User: How can a nanobody grip a site that mixes exposed loop backbone, polar side chains and a hydrophobic patch? The target is a bacterial DUF4440 domain-containing protein.

Target: MTQSILIDGPRLAGFLALETQVWEALVAGDPEADSRMLTEDFLGVYPSGFSGKTGHCDQLKNGPVMAGYRLSDAQLRIISPDAVLLSYRAAYLPSGTTAWKSMLISSLWENSAEGWRNSFSQDTPEFTAAPECPPEHG

Starting nanobody: EVQLVESGGGLVQPGGSLTLSCAASGSTVSYYTTAWYRQAPGKKRELVAGITSEGNTYYADSVKGRFTISRDNAKNSVYLQMNSLRAEDTAVYYCAVHLNVYSGDPHWGQGTLVTVSS

Backbone model:
Amino acid sequence: MTQSILIDGPRLAGFLALETQVWEALVAGDPEADSRMLTEDFLGVYPSGFSGKTGHCDQLKNGPVMAGYRLSDAQLRIISPDAVLLSYRAAYLPSGTTAWKSMLISSLWENSAEGWRNSFSQDTPEFTAAPECPPEHG
Amino acid sequence: EVQLVESGGGLVQPGGSLTLSCAASGSTVSYYTTAWYRQAPGKKRELVAGITSEGNTYYADSVKGRFTISRDNAKNSVYLQMNSLRAEDTAVYYCAVHLNVYSGDPHWGQGTLVTVSS
């Protein structure tokens, strides 16, 4: 018998904070900070195609890939004590561009002896409206 | 600023071969997924082949077994070896790089024309 665990606000905020550390690495252009958040077998499913940990981190070796971001509408689904699925909307500004974009992201976080790490991420581009940077931290 | 310059296009007989080159500057190409696309007159631009930062390759079904993509990191270049060319391979071929994994809109080169004709 398997039962899904419903998430409360403190658990959601915690995993959103972990996801935010990845976004901060993308903004800083920091491949080591990015690498610390990913499992060795990480799989990313992106508009550019599939990418592993090496590809996700290597994109930062030439500097930041994001100039700004805002995360919203976050939802957490607990899969097991050691696995959770975080889904959310990201408004983002790619480095070297002037137009904000939006995507819906699902990230799998898995716990091990090394702590919680991102093992899978999938992006769904959102094309129905142009996103705006929220006013607080644009 | 990233610049991609394609070369190697031209006129070739059916069954012939060509090698296209994509020379990149302003960024290290091995950090990203690089792909070749082509666009024939009146058709949408379509994927031909790609190579990931990890070195994994993928191909459109229409070119598998005939085309080979490769990368030379020392020359910061990506190549498309095209063998057993057919009339339907006639197109402008574009090199493209995805400067981050999150964008479906790559940075494009200017293109090189391949004409396969008797």
């Amino acid at each position: 018998m398997t039962q899904s665990i419903l998430i409360d606000g403190p658990r959601l905020a915690g995993f959103l904070a972990l996801e935010t550390q990845v976004w901060e690495a993308l903004v800083a252009g920091d491949p080591e900070a990015d690498s610390r958040m990913l499992t060795e077998d990480f799989l990313g499913v992106y508009p550019s195609g599939f990418s592993g940990k090496t590809g996700h981190c290597d994109q930062l070796k030439n500097g930041p890939v994001m100039a700004g971001y805002r995360l919203s509408d976050a939802q957490l689904r607990i899969i097991s004590p050691d696995a959770v699925l975080l889904s959310y909307r990201a408004a983002y500004l790619p480095s070297g561009t002037t137009a904000w974009k939006s995507m819906l992201i699902s990230s799998l976080w898995e716990n091990s002896a090394e702590g919680w790490r991102n093992s899978f991420s999938q992006d769904t581009p959102e094309f129905t409206a142009a996103p705006e940077c929220p006013p607080e931290h644009g | 600023e990233v610049q991609l310059v394609e070369s190697g296009g031209g006129l070739v007989q059916p069954g012939g071969s060509l090698t296209l080159s994509c020379a990149a500057s302003g960024s290290t190409v091995s950090y990203y997924t690089t792909a070749w696309y082509r666009q024939a007159p009146g058709k949408k631009r379509e994927l031909v082949a790609g190579i990931t930062s990890e070195g994994n390759t993928y191909y459109a079904d229409s070119v598998k077994g005939r085309f080979t993509i490769s990368r030379d990191n020392a020359k910061n270049s990506v190549y498309l070896q095209m063998n057993s060319l057919r009339a339907e391979d006639t197109a402008v071929y574009y090199c493209a790089v995805h400067l981050n994994v999150y964008s479906g809109d790559p940075h494009w080169g200017q293109g090189t024309l391949v004409t396969v004709s008797s």

Expert: It must cover nonpolar surface while replacing the hydrogen bonds that buried polar groups would otherwise make with water. All structures and binding outcomes here are computed predictions, not measurements. Numbering is sequential along each chain, without an antibody scheme, and each step is compared with the reference, the best design so far.

User: What does Y102P do in CDR3?

Expert: It is predicted to be deleterious. The binder's Tyr102 lies against target Leu26, Tyr46, Met66 and Met103 and hydrogen-bonds to His56. The proline variant cannot be placed reliably, but a short side chain that constrains the backbone probably cannot cover that patch. Tyrosine stays.

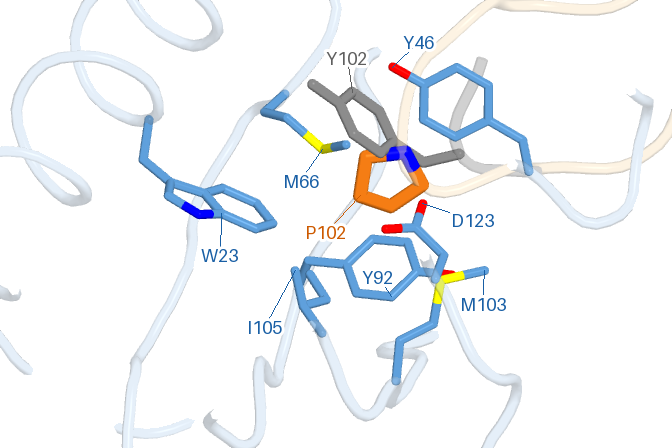
Y102P near target Tyr46, Met66 and Met103, with the old side chain gray, the new one orange and target residues blue. Here and below, any dashes link polar atoms that lie close in one sampled model; the description keeps to bonds found in a majority of the models.

User: And methionine there, Y102M?

Expert: That is predicted to be neutral, so the reference stands. A long hydrophobic chain might replace some of the ring's packing, though the modelled pose is too uncertain to show it.

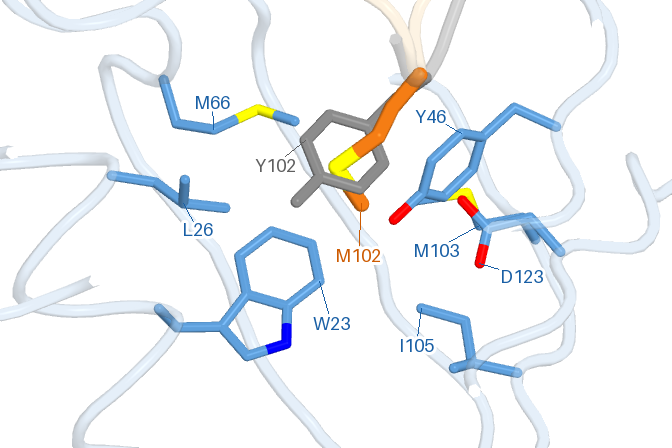
Y102M with target Leu26, Tyr46, Met66 and Met103.

User: What about T33R in CDR1?

Expert: It gives a large predicted gain and enters the reference. The binder's Thr33 only grazes target Ser48, whereas arginine lies along Ser48 and Gly49 and hydrogen-bonds to the backbone of Ser48 and Phe50. Its long, donor-rich side chain suits exposed carbonyls, which apparently outweighs binder Tyr102 losing its contacts with target Tyr46 and His56.

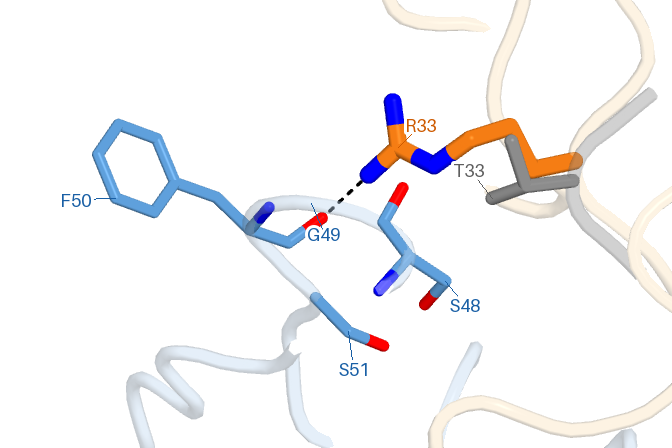
T33R beside target Ser48, Gly49 and Phe50.

User: How does Y31I fare in the same loop?

Expert: The predicted loss is large. The binder's Tyr31 rests against target Asp58, Lys61 and Asn62. Isoleucine yields no dependable pose; it may lack the broad, flat face that those side chains can lie against.

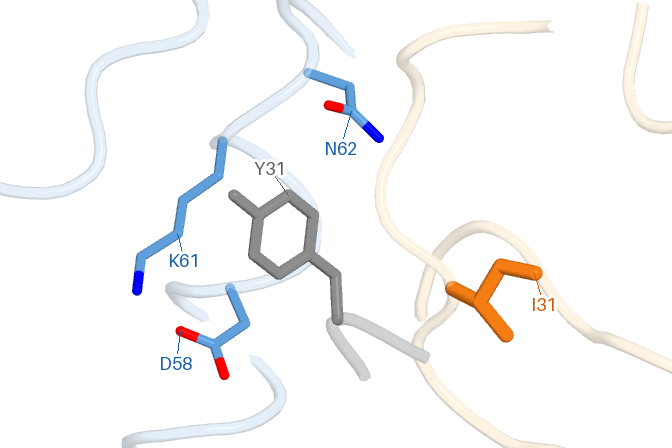
Y31I laid onto the earlier design's pose, with target Asp58, Lys61 and Asn62.

User: What happens with E54R in CDR2?

Expert: It is predicted to be strongly deleterious. The binder's Glu54 hydrogen-bonds to the backbone of target Gly52 and Gly55 and touches Thr54. A carboxylate can accept bonds from backbone amides at the start of a helix. Arginine is a positively charged donor, a likely mismatch, although its placement is unresolved.

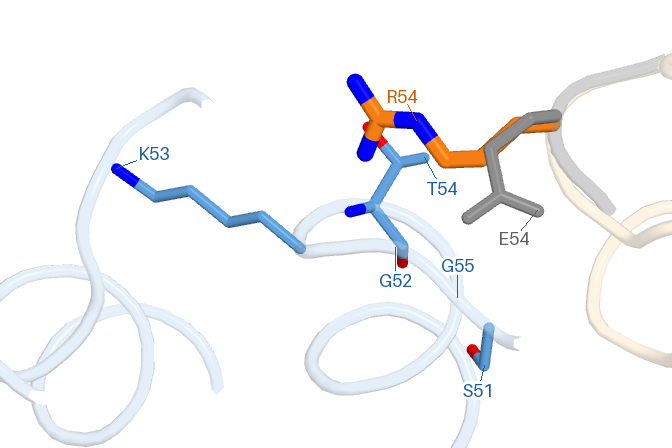
E54R overlaid on the earlier design's pose, near target Gly52, Thr54 and Gly55.

User: And H98Y in CDR3?

Expert: This substitution is predicted to be beneficial and is carried forward with T33R. Both rings contact target Ser48, while binder Tyr102 regains its hydrogen bond to target His56. The larger ring may seat CDR3 better, but its own contacts do not explain the gain.

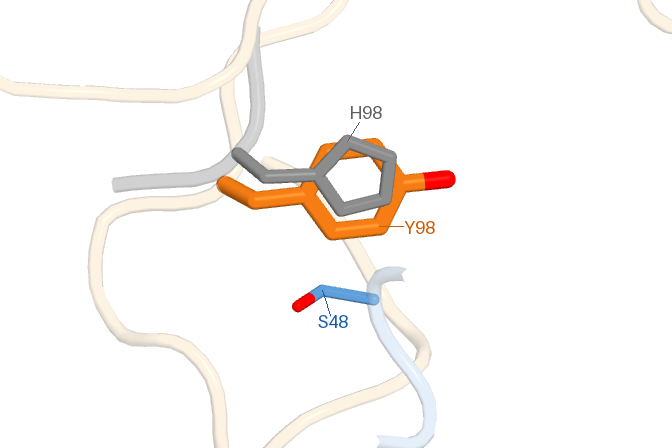
H98Y next to target Ser48.

User: What does V101I change?

Expert: The step is predicted to be neutral, and valine stays. The binder's Val101, in CDR3, sits against target Tyr46 and Gln59, with its backbone hydrogen-bonded to Ser48 and Gln59. Isoleucine keeps those partners and reaches target His56, and binder Asp105 forms a salt bridge with target Lys101. However, a bond to the backbone of target Ser48 disappears, perhaps offsetting the additions.

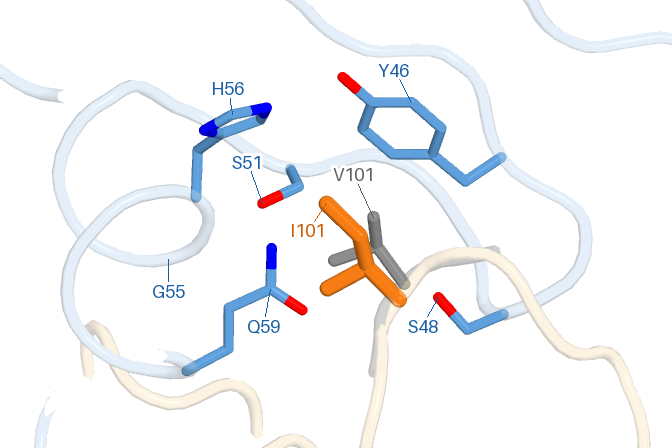
V101I among target Tyr46, Ser48, His56 and Gln59.

User: What about R33L?

Expert: It brings a large predicted loss. No trustworthy pose emerges, but leucine's side chain cannot donate the hydrogen bonds that binder Arg33 gives the target's Ser48 and Phe50 backbone. Hydrophobic bulk alone seems insufficient.

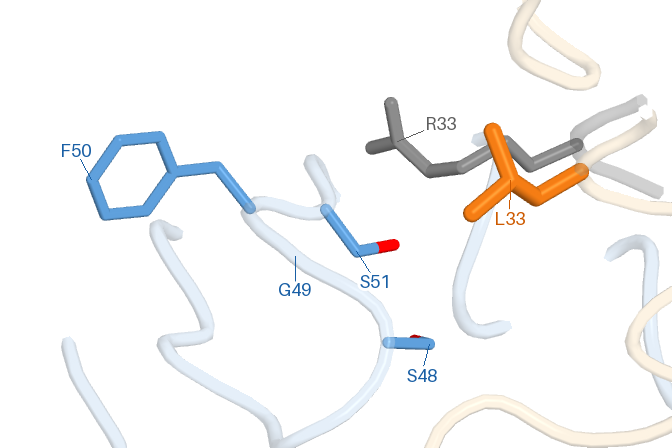
R33L with target Ser48, Gly49 and Phe50.

User: And Y31R?

Expert: This is predicted to be strongly deleterious. Arginine could in principle pair with target Asp58, but it would also approach the positive Lys61. Its position is uncertain; taken with isoleucine, the result suggests that the tyrosine ring's packing is hard to replace.

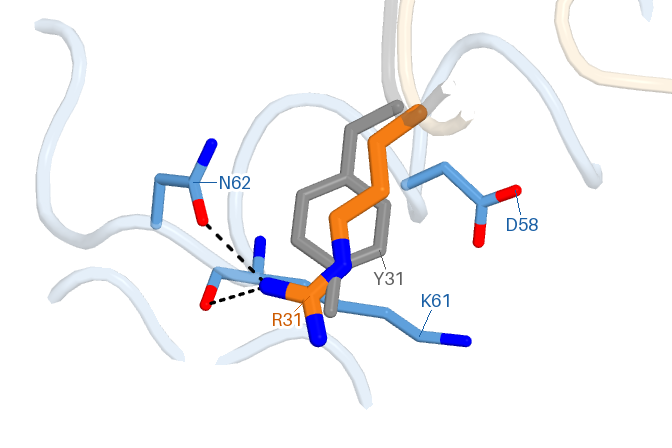
Y31R near target Asp58, Lys61 and Asn62.

User: How does the neighbouring substitution Y32L do?

Expert: It is a predicted gain, joining T33R/H98Y in the reference. Leucine keeps the tyrosine's packing against target Gln59 but gives up its hydrogen bond to Asn62. Binder Tyr31 also leaves that asparagine, which now bonds to the backbone of binder Thr28, and binder Ser53 gains packing and a hydrogen bond with target Asp58. The smaller side chain may let CDR1 and CDR2 settle more favorably against the helix.

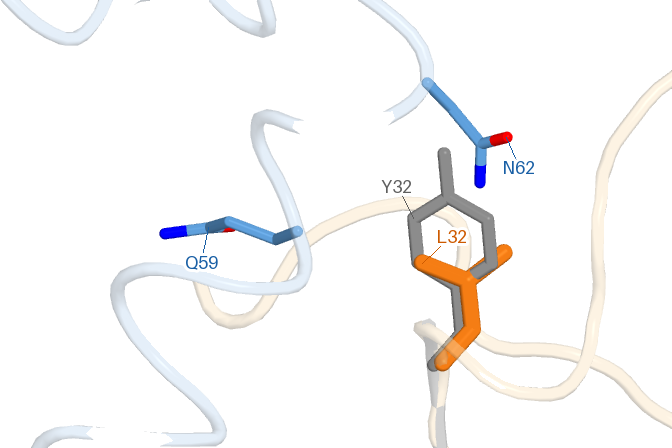
Y32L beside target Gln59 and Asn62.

User: What does E54H do?

Expert: A large loss is predicted. The variant has no reliable geometry, but a mostly neutral imidazole is probably a poor replacement for the carboxylate facing the backbone of target Gly52 and Gly55.

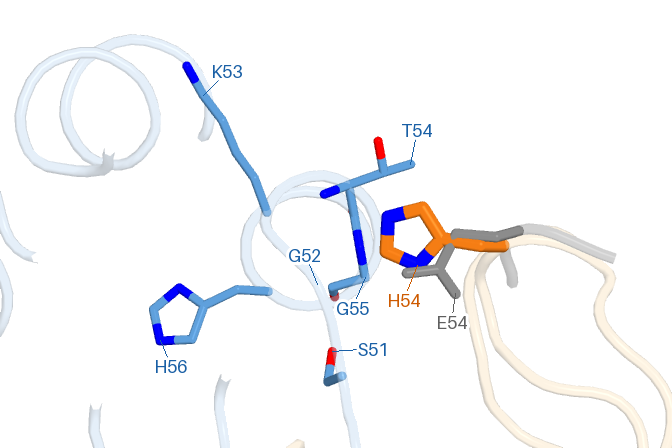
E54H laid onto the earlier design's pose, with target Gly52, Thr54 and Gly55.

User: And V101F?

Expert: It is predicted to be strongly deleterious. Phenylalanine retains packing with target Tyr46 and Gln59 and adds Ser51, Gly55 and His56, while binder Glu54 and Tyr102 also gain contacts. Yet its backbone loses the bonds to target Gln59 and to the Ser48 main chain, and binder Leu32 parts from that glutamine. The ring may wedge the interface out of alignment even as it touches more of the target.

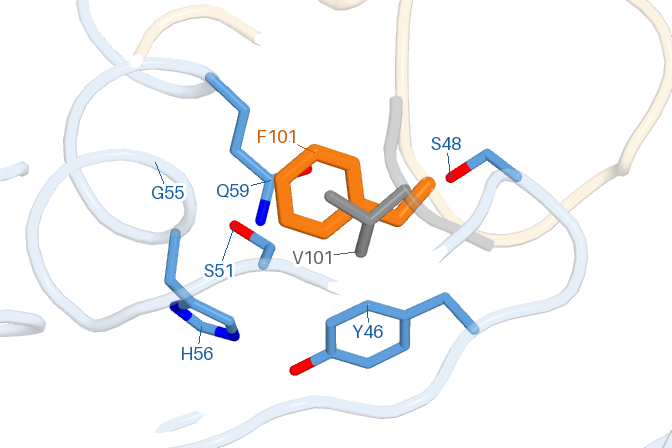
V101F among target Tyr46, Ser51, Gly55, His56 and Gln59.

User: What about E54Y?

Expert: The predicted loss is large, and the pose is undetermined. Tyrosine, like arginine and histidine, replaces the binder's carboxylate with a bulkier group lacking negative charge. Together they suggest that the backbone around target Gly52 and Gly55 prefers an anionic acceptor.

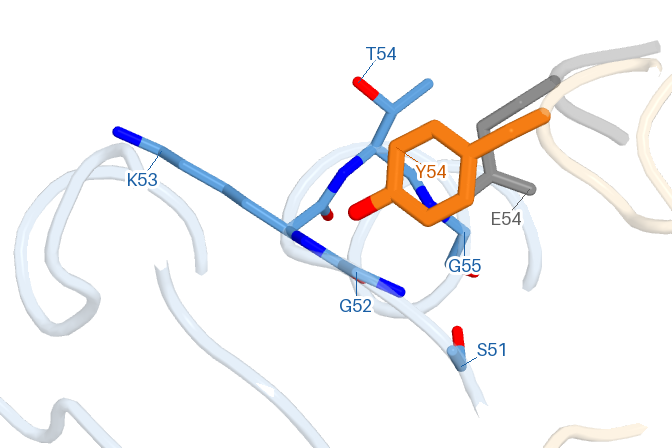
E54Y overlaid on the earlier design's pose, near target Gly52, Thr54 and Gly55.

User: How does R33S fare?

Expert: It is predicted to be strongly deleterious. Where arginine spans the target loop from Ser48 to Phe50, serine makes no persistent contact, presumably because it is too short. Binder Ser53 also loses target Asp58, though binder Tyr102 picks up target Asp123.

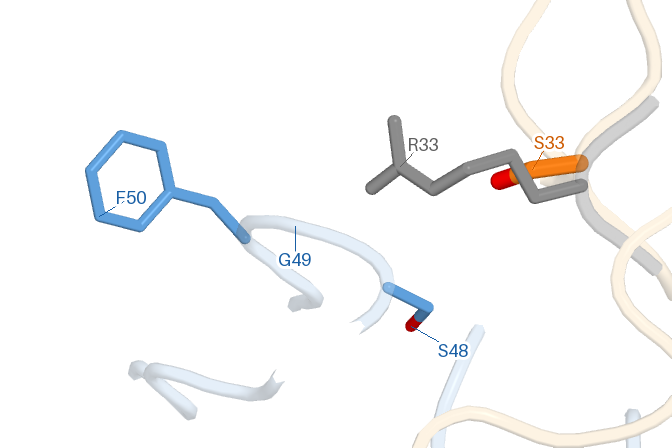
R33S beside target Ser48, Gly49 and Phe50.

User: What happens with Y102V?

Expert: The result is a large predicted loss. Valine still touches target Met66 and Met103 and adds Tyr92, but loses tyrosine's packing with Leu26 and Tyr46 and its hydrogen bonds to His56 and Gln59. Since methionine is predicted to be neutral in the starting design, hydrophobic reach may matter more than the hydroxyl.

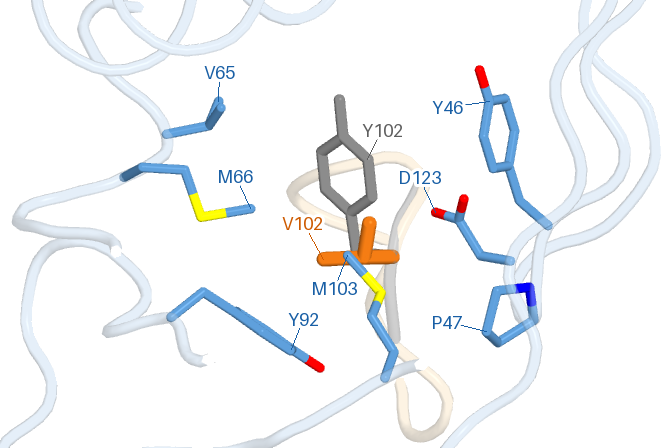
Y102V with target Tyr46, Met66, Tyr92 and Met103.

User: And R33N?

Expert: That substitution is predicted to be strongly deleterious. Asparagine preserves the hydrogen bonds to the backbone of target Ser48 and Phe50, but lacks arginine's packing along Ser48 and Gly49. Binder Ser53 loses target Asp58, while binder Glu54 gains packing with target Gly52. Hydrogen bonding alone therefore seems inadequate, and arginine's length or charge probably contributes.

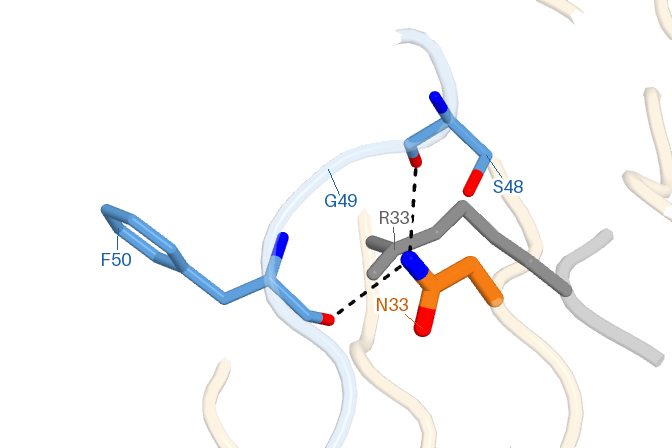
R33N near target Ser48, Gly49 and Phe50.

User: Which design comes out best overall?

Expert: Y32L/T33R/H98Y, with a large predicted gain over the start and a confidently modelled interface.

Final nanobody: EVQLVESGGGLVQPGGSLTLSCAASGSTVSYLRTAWYRQAPGKKRELVAGITSEGNTYYADSVKGRFTISRDNAKNSVYLQMNSLRAEDTAVYYCAVYLNVYSGDPHWGQGTLVTVSS

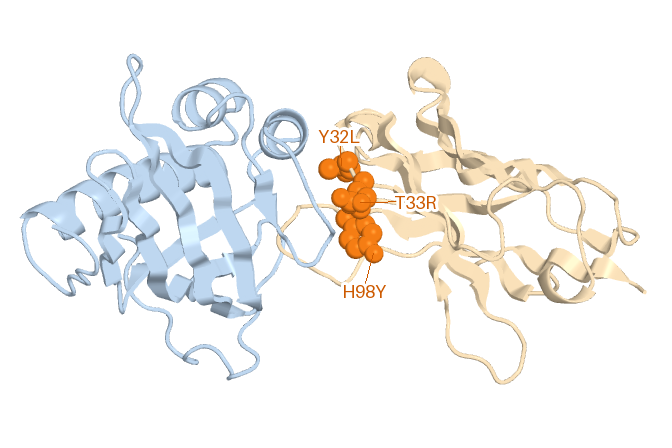
The final complex, with the target pale blue, the binder pale orange and the Y32L/T33R/H98Y side chains as orange spheres.

User: What does this target want from a binder?

Expert: The predictions favor charged side chains matched to its exposed backbone: binder Arg33 as a long donor along target Ser48 to Phe50, and binder Glu54 as an acceptor at target Gly52 and Gly55. In CDR3 they favor compact valine or isoleucine at 101, a far-reaching hydrophobic residue such as tyrosine at 102, and tyrosine over histidine at 98. Against the target helix, they favor the binder's Tyr31 ring beside the smaller Leu32.

On the binder, they argue against shortening Arg33, removing the carboxylate at 54, putting isoleucine or arginine at 31, crowding 101 with phenylalanine, or reducing 102 to valine or proline.